The target is the biotin carboxyl carrier protein subunit of acetyl-CoA carboxylase from Bacillaceae.

Target sequence: MNYEAPISGNVWKVLVEDGDHVQIGDVLIIMESMKMEIPIEATAEGTIKKVIASETDFVQESDIVIEMKD

Starting nanobody, numbered sequentially along the chain: QVQLQESGGGLVMTGGSLRLSCAVSGRAANAPLLAWFRQAPGKEREFVSGMNTLYGSTYSADSVKDRFTISRDKTKNTVYLQMNSLKPEDTAVYYCAASLRLNYGGTFDESLFSYWGQGTQVTVSS

Predicted structure:
Amino acid sequence: MNYEAPISGNVWKVLVEDGDHVQIGDVLIIMESMKMEIPIEATAEGTIKKVIASETDFVQESDIVIEMKD
Amino acid sequence: QVQLQESGGGLVMTGGSLRLSCAVSGRAANAPLLAWFRQAPGKEREFVSGMNTLYGSTYSADSVKDRFTISRDKTKNTVYLQMNSLKPEDTAVYYCAASLRLNYGGTFDESLFSYWGQGTQVTVSS
């Protein structure tokens, strides 16, 4: 399972690391686009395999930002 | 393996001061919300003071807002509650809490917090 950027924009905050266990509703990344903060929240319980995006990155809509373990 | 561990509680006279500490480890070190709650005997747990770490903004309940101050030392991963002008009604067990969620309405609702310390007793005598 992967999390994708919902819109093009900057990665403002990354709140998780590789190996972290997350629960539904946890904020993983906060993006900034057009002066709006757009959180990417966990939609399932799981363990993070790899945090792909870094703070200050510009990412495009649909870019993978987090890869989850299964 | 998130741990929050409170310390600094004790017995203090009315008008006195205490500083509570909360050692934060694991996932809570990156928590967007940090807060202190308290529970007096026979009462429900209530919000005392909180911080949105993304903006550095702080909030306190009306009953304590001129007397209690939440702060944080990021380098030590420690959250503090400075309590001044203590009153007997401040007697309670004080809990440090962390949330990996956002408070979109700006409130520190207890249900947002998944990580809790075990509490430290503060007793204010006359």

Every structure and binding outcome described here is a computational prediction, not a measurement.

## Round 1: R101N

R101N, in the nanobody's CDR3 loop, leaves predicted affinity about the same. Like arginine, asparagine hydrogen-bonds to the backbone of target I24 and rests against G25, and it adds a hydrogen bond to D26. The pose shifts, however, and binder R27 loses contacts while others form elsewhere. These changes may cancel out, and the parent sequence keeps R101.

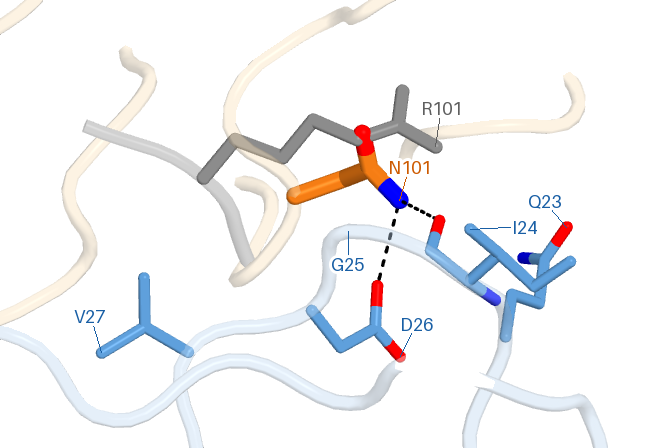
R101N beside target I24, G25 and D26, with the old side chain gray, the new one orange and target residues blue. Only one of the repeated predictions is pictured each time, with dashes for its possible hydrogen bonds; the text counts only contacts that most of the models share.

## Round 2: Y104R

The CDR3 substitution Y104R is expected to hurt binding. Tyrosine hydrogen-bonds to target E41, and although arginine could in principle pair with that acid, the variant cannot be placed reliably on the target. A complementary charge seems insufficient here.

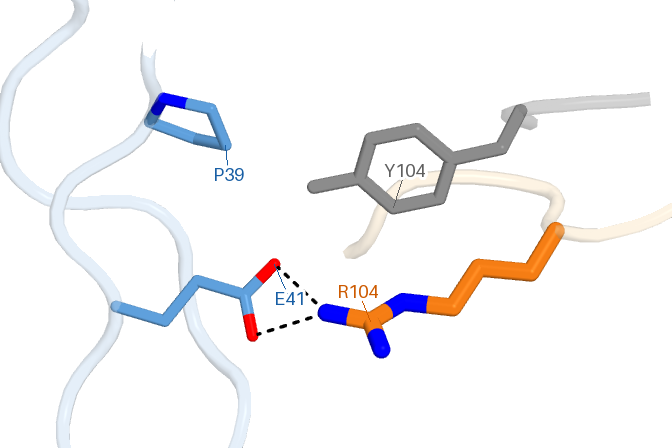
Y104R near target P39 and E41.

## Round 3: L54Q

With L54Q, in CDR2, predicted affinity falls sharply. Leucine lies against target K13 and I30, whereas the glutamine variant has no dependable pose. Isoleucine and the hydrocarbon stem of lysine offer a greasy surface, which probably suits a polar amide poorly.

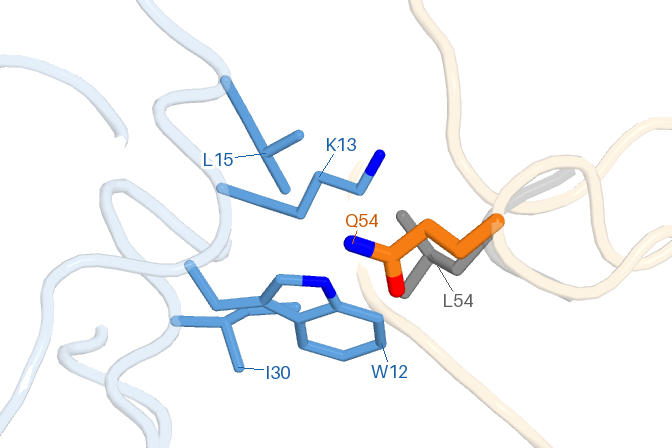
L54Q laid onto the parent's pose, among target W12, K13, L15 and I30.

## Round 4: Y104V

The Y104V variant is expected to be a weaker binder. Valine is short and cannot reproduce tyrosine's hydrogen bond to target E41, and no clear binding mode emerges. Tyrosine's reach, ring or hydroxyl could each matter, and it stays.

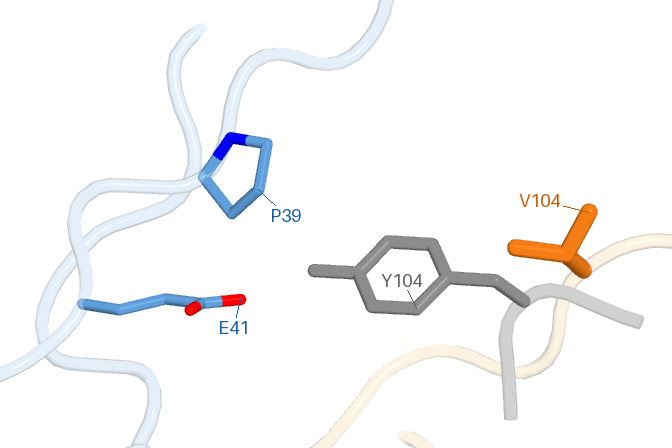
Y104V alongside target P39 and E41.

## Round 5: L54D/L100N

Together, L54D/L100N are computed to be strongly unfavorable. In the parent sequence, L54 touches target K13 and I30, while L100 in CDR3 leans on target D26 and shares a backbone hydrogen bond with V27. With both leucines made polar, the pose becomes uncertain. Lost hydrophobic packing is a plausible cause, but the two effects cannot be separated.

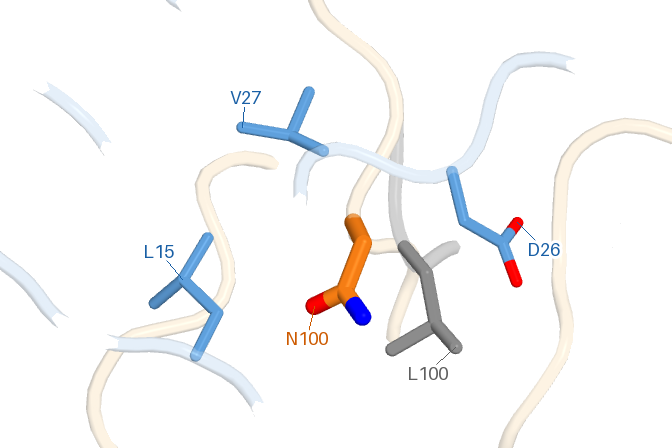
L100N with target L15, D26 and V27.

## Round 6: L100F

L100F is predicted to boost binding greatly. Phenylalanine preserves the contact with target D26 and the backbone bond to V27, and it also reaches L15, suggesting that the ring covers more nonpolar surface. Elsewhere, binder N30 gains a hydrogen bond to target E17, while binder R27 loses its salt bridge to D20 and Y104 its bond to E41. L100F joins the parent sequence.

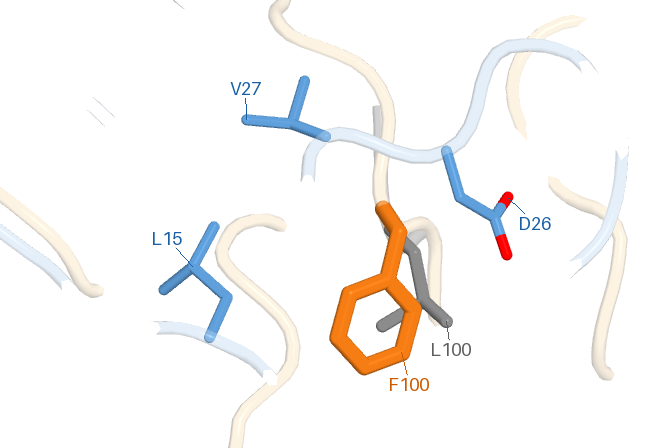
L100F next to target L15, D26 and V27.

## Round 7: F100W

Predicted affinity falls with F100W. Tryptophan retains the contacts with target D26 and V27, but trades packing against L15 for a hydrogen bond to its backbone. Binder R101 also loses touch with target G25. The larger ring may fit less comfortably, and F100 remains.

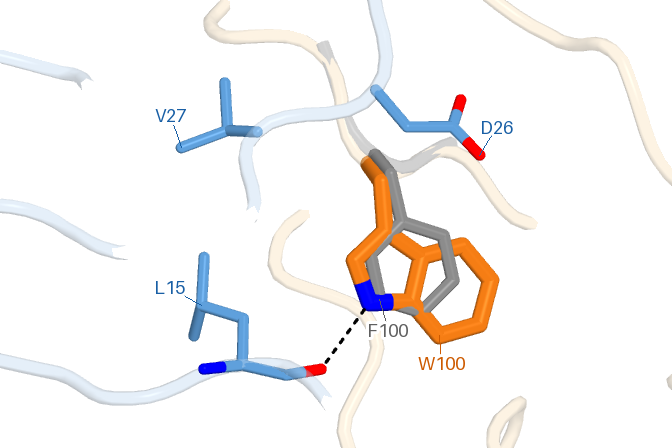
F100W beside target L15, D26 and V27.

## Round 8: P32L

In CDR1, P32L is computed to be roughly neutral. Proline touches target L15, and leucine reaches both L15 and V27. Binder S114 gains a hydrogen bond to target Q23, but binder N30 loses its bond to E17. The exchange looks even, and the parent sequence is unchanged.

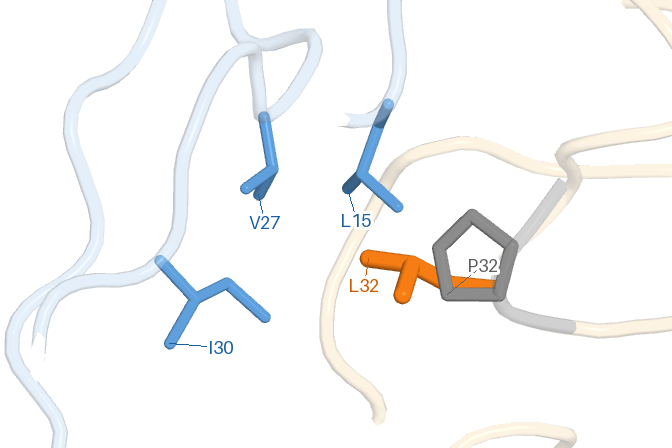
P32L near target L15, V27 and I30.

## Round 9: L102N

The CDR3 substitution L102N is predicted to diminish binding severely. Leucine sits against target V27 and P39, while asparagine only grazes them and E41. Binder R27, N30 and Y55 lose contacts too. Putting an amide on this nonpolar patch appears to loosen the wider interface.

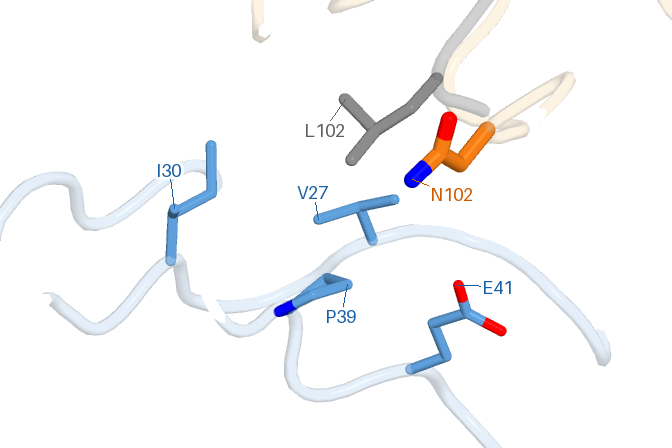
L102N among target V27, I30, P39 and E41.

## Round 10: L54E

L54E is expected to make a much weaker binder. Leucine's packing against target K13 and I30 gives way to an uncertain pose. Glutamate might seem a natural partner for lysine, but the result suggests that this position uses K13's carbon chain more than its charge.

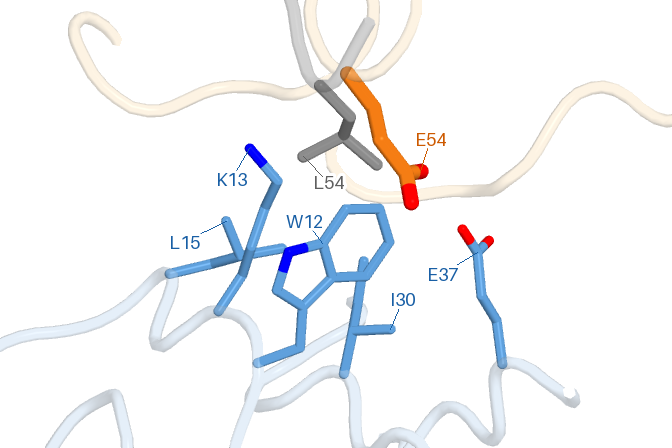
L54E with target W12, K13, L15, I30 and E37.

## Round 11: A29R

Predicted affinity rises with A29R, in CDR1. Alanine has no lasting contact with the target, whereas the long, positive arginine forms a salt bridge with target E17. The benefit probably comes from adding this charge pair without giving up another contact. A29R is carried forward alongside L100F.

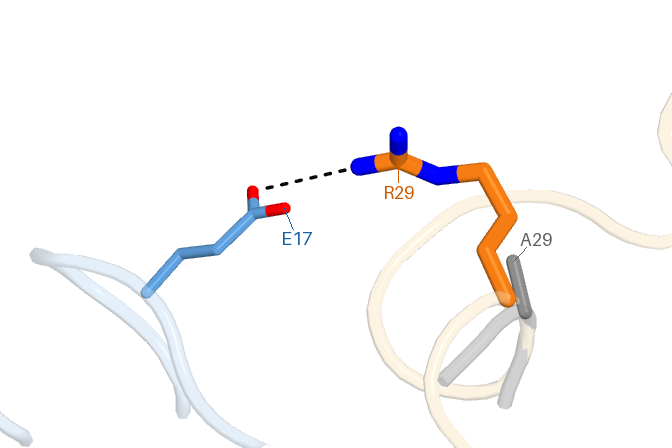
A29R and target E17.

## Round 12: G105D/Y115V

The CDR3 pair G105D/Y115V is expected to help binding. Position 105 makes no consistent target contact before or after, and valine loses the faint touch of Y115 on target H21. Elsewhere, binder L102 gains target I30 and Y104 regains its bond to E41, while binder F100 loses L15 and R101 loses a hydrogen bond to the G25 backbone.

Direct contacts do not explain the gain, and neither substitution can be credited alone. Both enter the parent sequence.

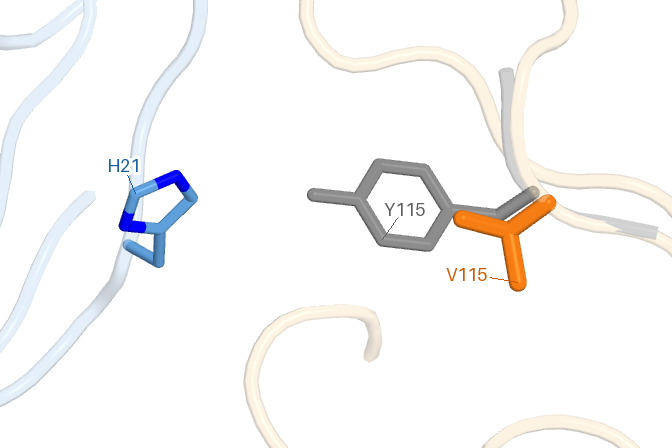
Y115V near target H21.

## Round 13: N30G/L54I

With N30G/L54I, predicted affinity falls steeply. Binder N30 contacts target L15 and hydrogen-bonds to E17, but glycine merely brushes L15. Isoleucine keeps the current target partners of L54, namely K13, L15 and I30, and adds W12. The cost could come from the lost asparagine contacts, a more flexible CDR1 or isoleucine's different branching, and this round cannot tell them apart.

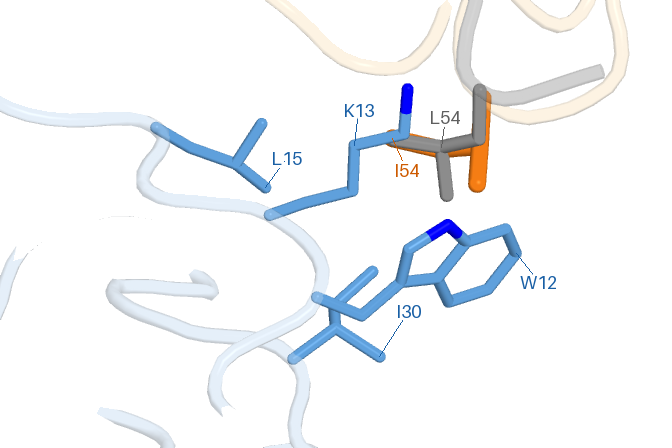
L54I among target W12, K13, L15 and I30.

## Round 14: R27Y

R27Y, in CDR1, is computed to be highly unfavorable. Arginine lies against target D20, V22 and D26, forming a salt bridge with D26 and a hydrogen bond to the H21 backbone. Tyrosine touches V16, D20 and V22 but makes neither polar link, and binder N30 loses its bond to target E17. Packing alone seems a poor replacement for positive charge on this acidic patch.

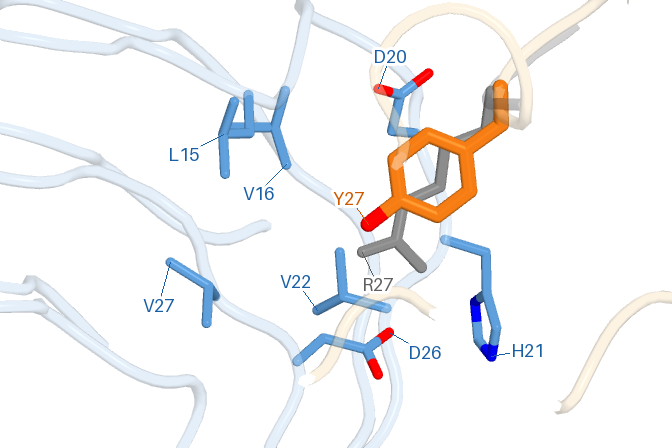
R27Y with target residues including V16, D20, H21, V22 and D26.

## Round 15: L54Y/R101Y

Combining L54Y/R101Y is expected to hurt binding badly. The parent's L54 meets target K13, L15 and I30, and its R101 engages target I24 and G25, but the double variant has no trustworthy pose. Either ring could be hard to accommodate, and the pair does not reveal each one's share.

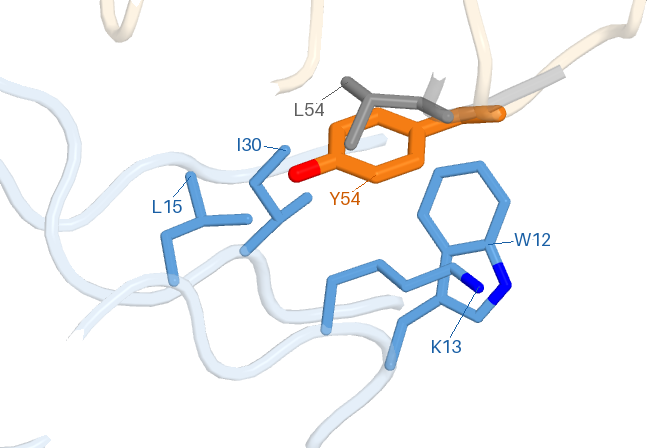
L54Y beside target W12, K13, L15 and I30.

## Round 16: R101F

R101F is predicted to diminish binding greatly. Phenylalanine lies against target G25 and D26, but arginine's hydrogen bond to the I24 backbone disappears, as does the contact between binder L102 and target I30. Asparagine keeps that bond in round 1 and is tolerated, so hydrogen bonding may matter more here than charge.

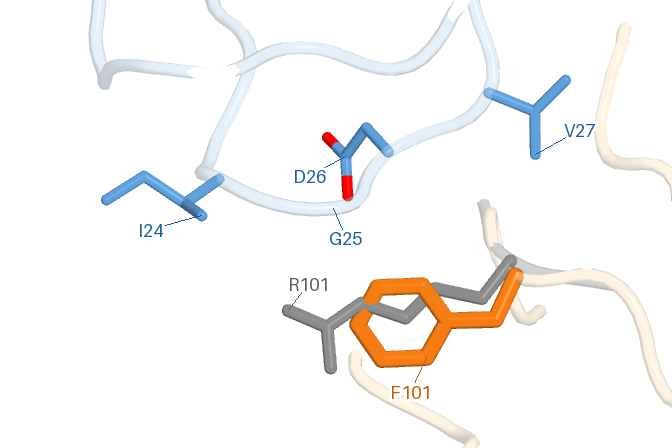
R101F near target I24, G25, D26 and V27.

## Round 17: L54K

The L54K variant is expected to be a far weaker binder. No reliable pose replaces leucine's fit against target K13, L15 and I30. Repulsion from K13 may contribute, but glutamine and glutamate also fare badly, so the loss of a compact hydrophobic side chain is the simpler explanation.

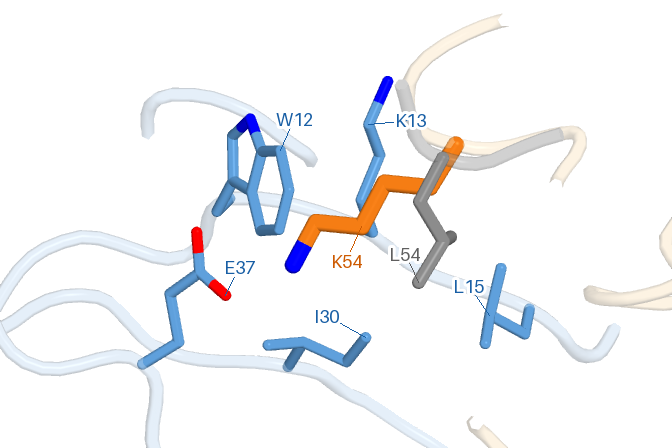
L54K laid onto the parent's pose, with target W12, K13, L15, I30 and E37.

## Round 18: R101Y

On its own, R101Y is computed to be strongly unfavorable. Like phenylalanine, tyrosine contacts target G25 and D26 and loses the bond to the I24 backbone, which its hydroxyl is apparently not placed to restore. This substitution is therefore costly even without the L54Y of round 15.

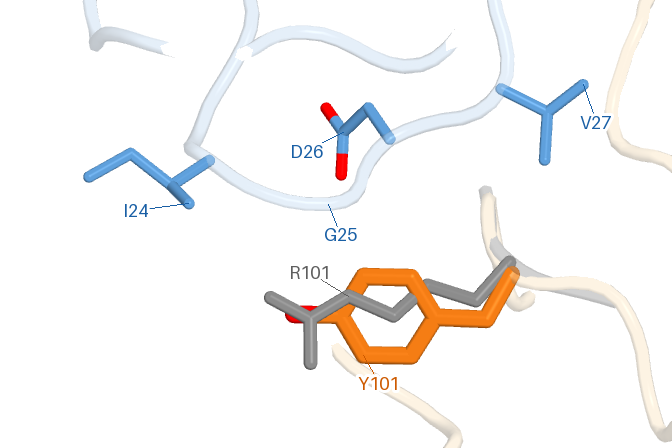
R101Y alongside target I24, G25, D26 and V27.

## What this target wants

The best design overall is A29R/L100F/G105D/Y115V. It is expected to be a much stronger binder than the starting nanobody, and its interface is predicted with confidence.

Final sequence: QVQLQESGGGLVMTGGSLRLSCAVSGRARNAPLLAWFRQAPGKEREFVSGMNTLYGSTYSADSVKDRFTISRDKTKNTVYLQMNSLKPEDTAVYYCAASFRLNYDGTFDESLFSVWGQGTQVTVSS

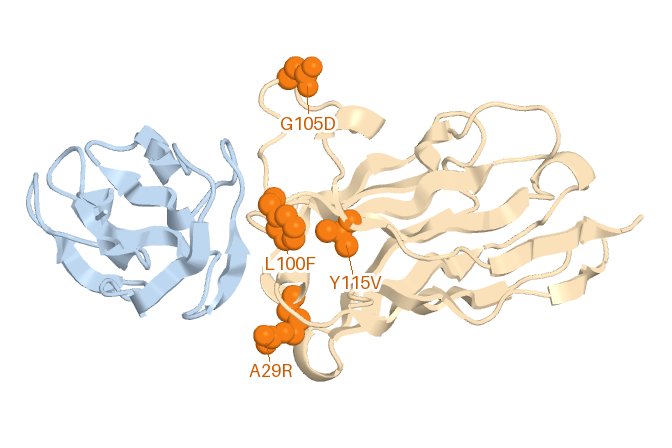
The whole final complex, with the target pale blue, the binder pale orange and side chains that differ from the start shown as orange spheres.

The predictions favor well-fitted hydrophobic side chains at three binder positions. L54 covers target K13, L15 and I30, and L102 covers V27 and I30. At position 100, which rests on target D26 and pairs backbones with V27, phenylalanine is preferred to both leucine and tryptophan.

Around these, the predictions favor positive or hydrogen-bonding partners for the target's acids and exposed backbone. Binder R27 and R29 form salt bridges with target D26 and E17, respectively, and binder N30, Y55 and Y104 hydrogen-bond to target E17, E37 and E41. Position 101 appears to need a side chain that preserves the bond to the target's I24 backbone, as arginine and asparagine do. G105D/Y115V is favored as a pair, perhaps through an indirect effect on CDR3.

The computed results argue against polar or charged replacements for the binder's interface leucines, aromatic rings in place of R27 or R101, and arginine or valine in place of Y104. In these models, extra packing is seldom worth the loss of a well-placed salt bridge or a hydrogen bond to the target's backbone.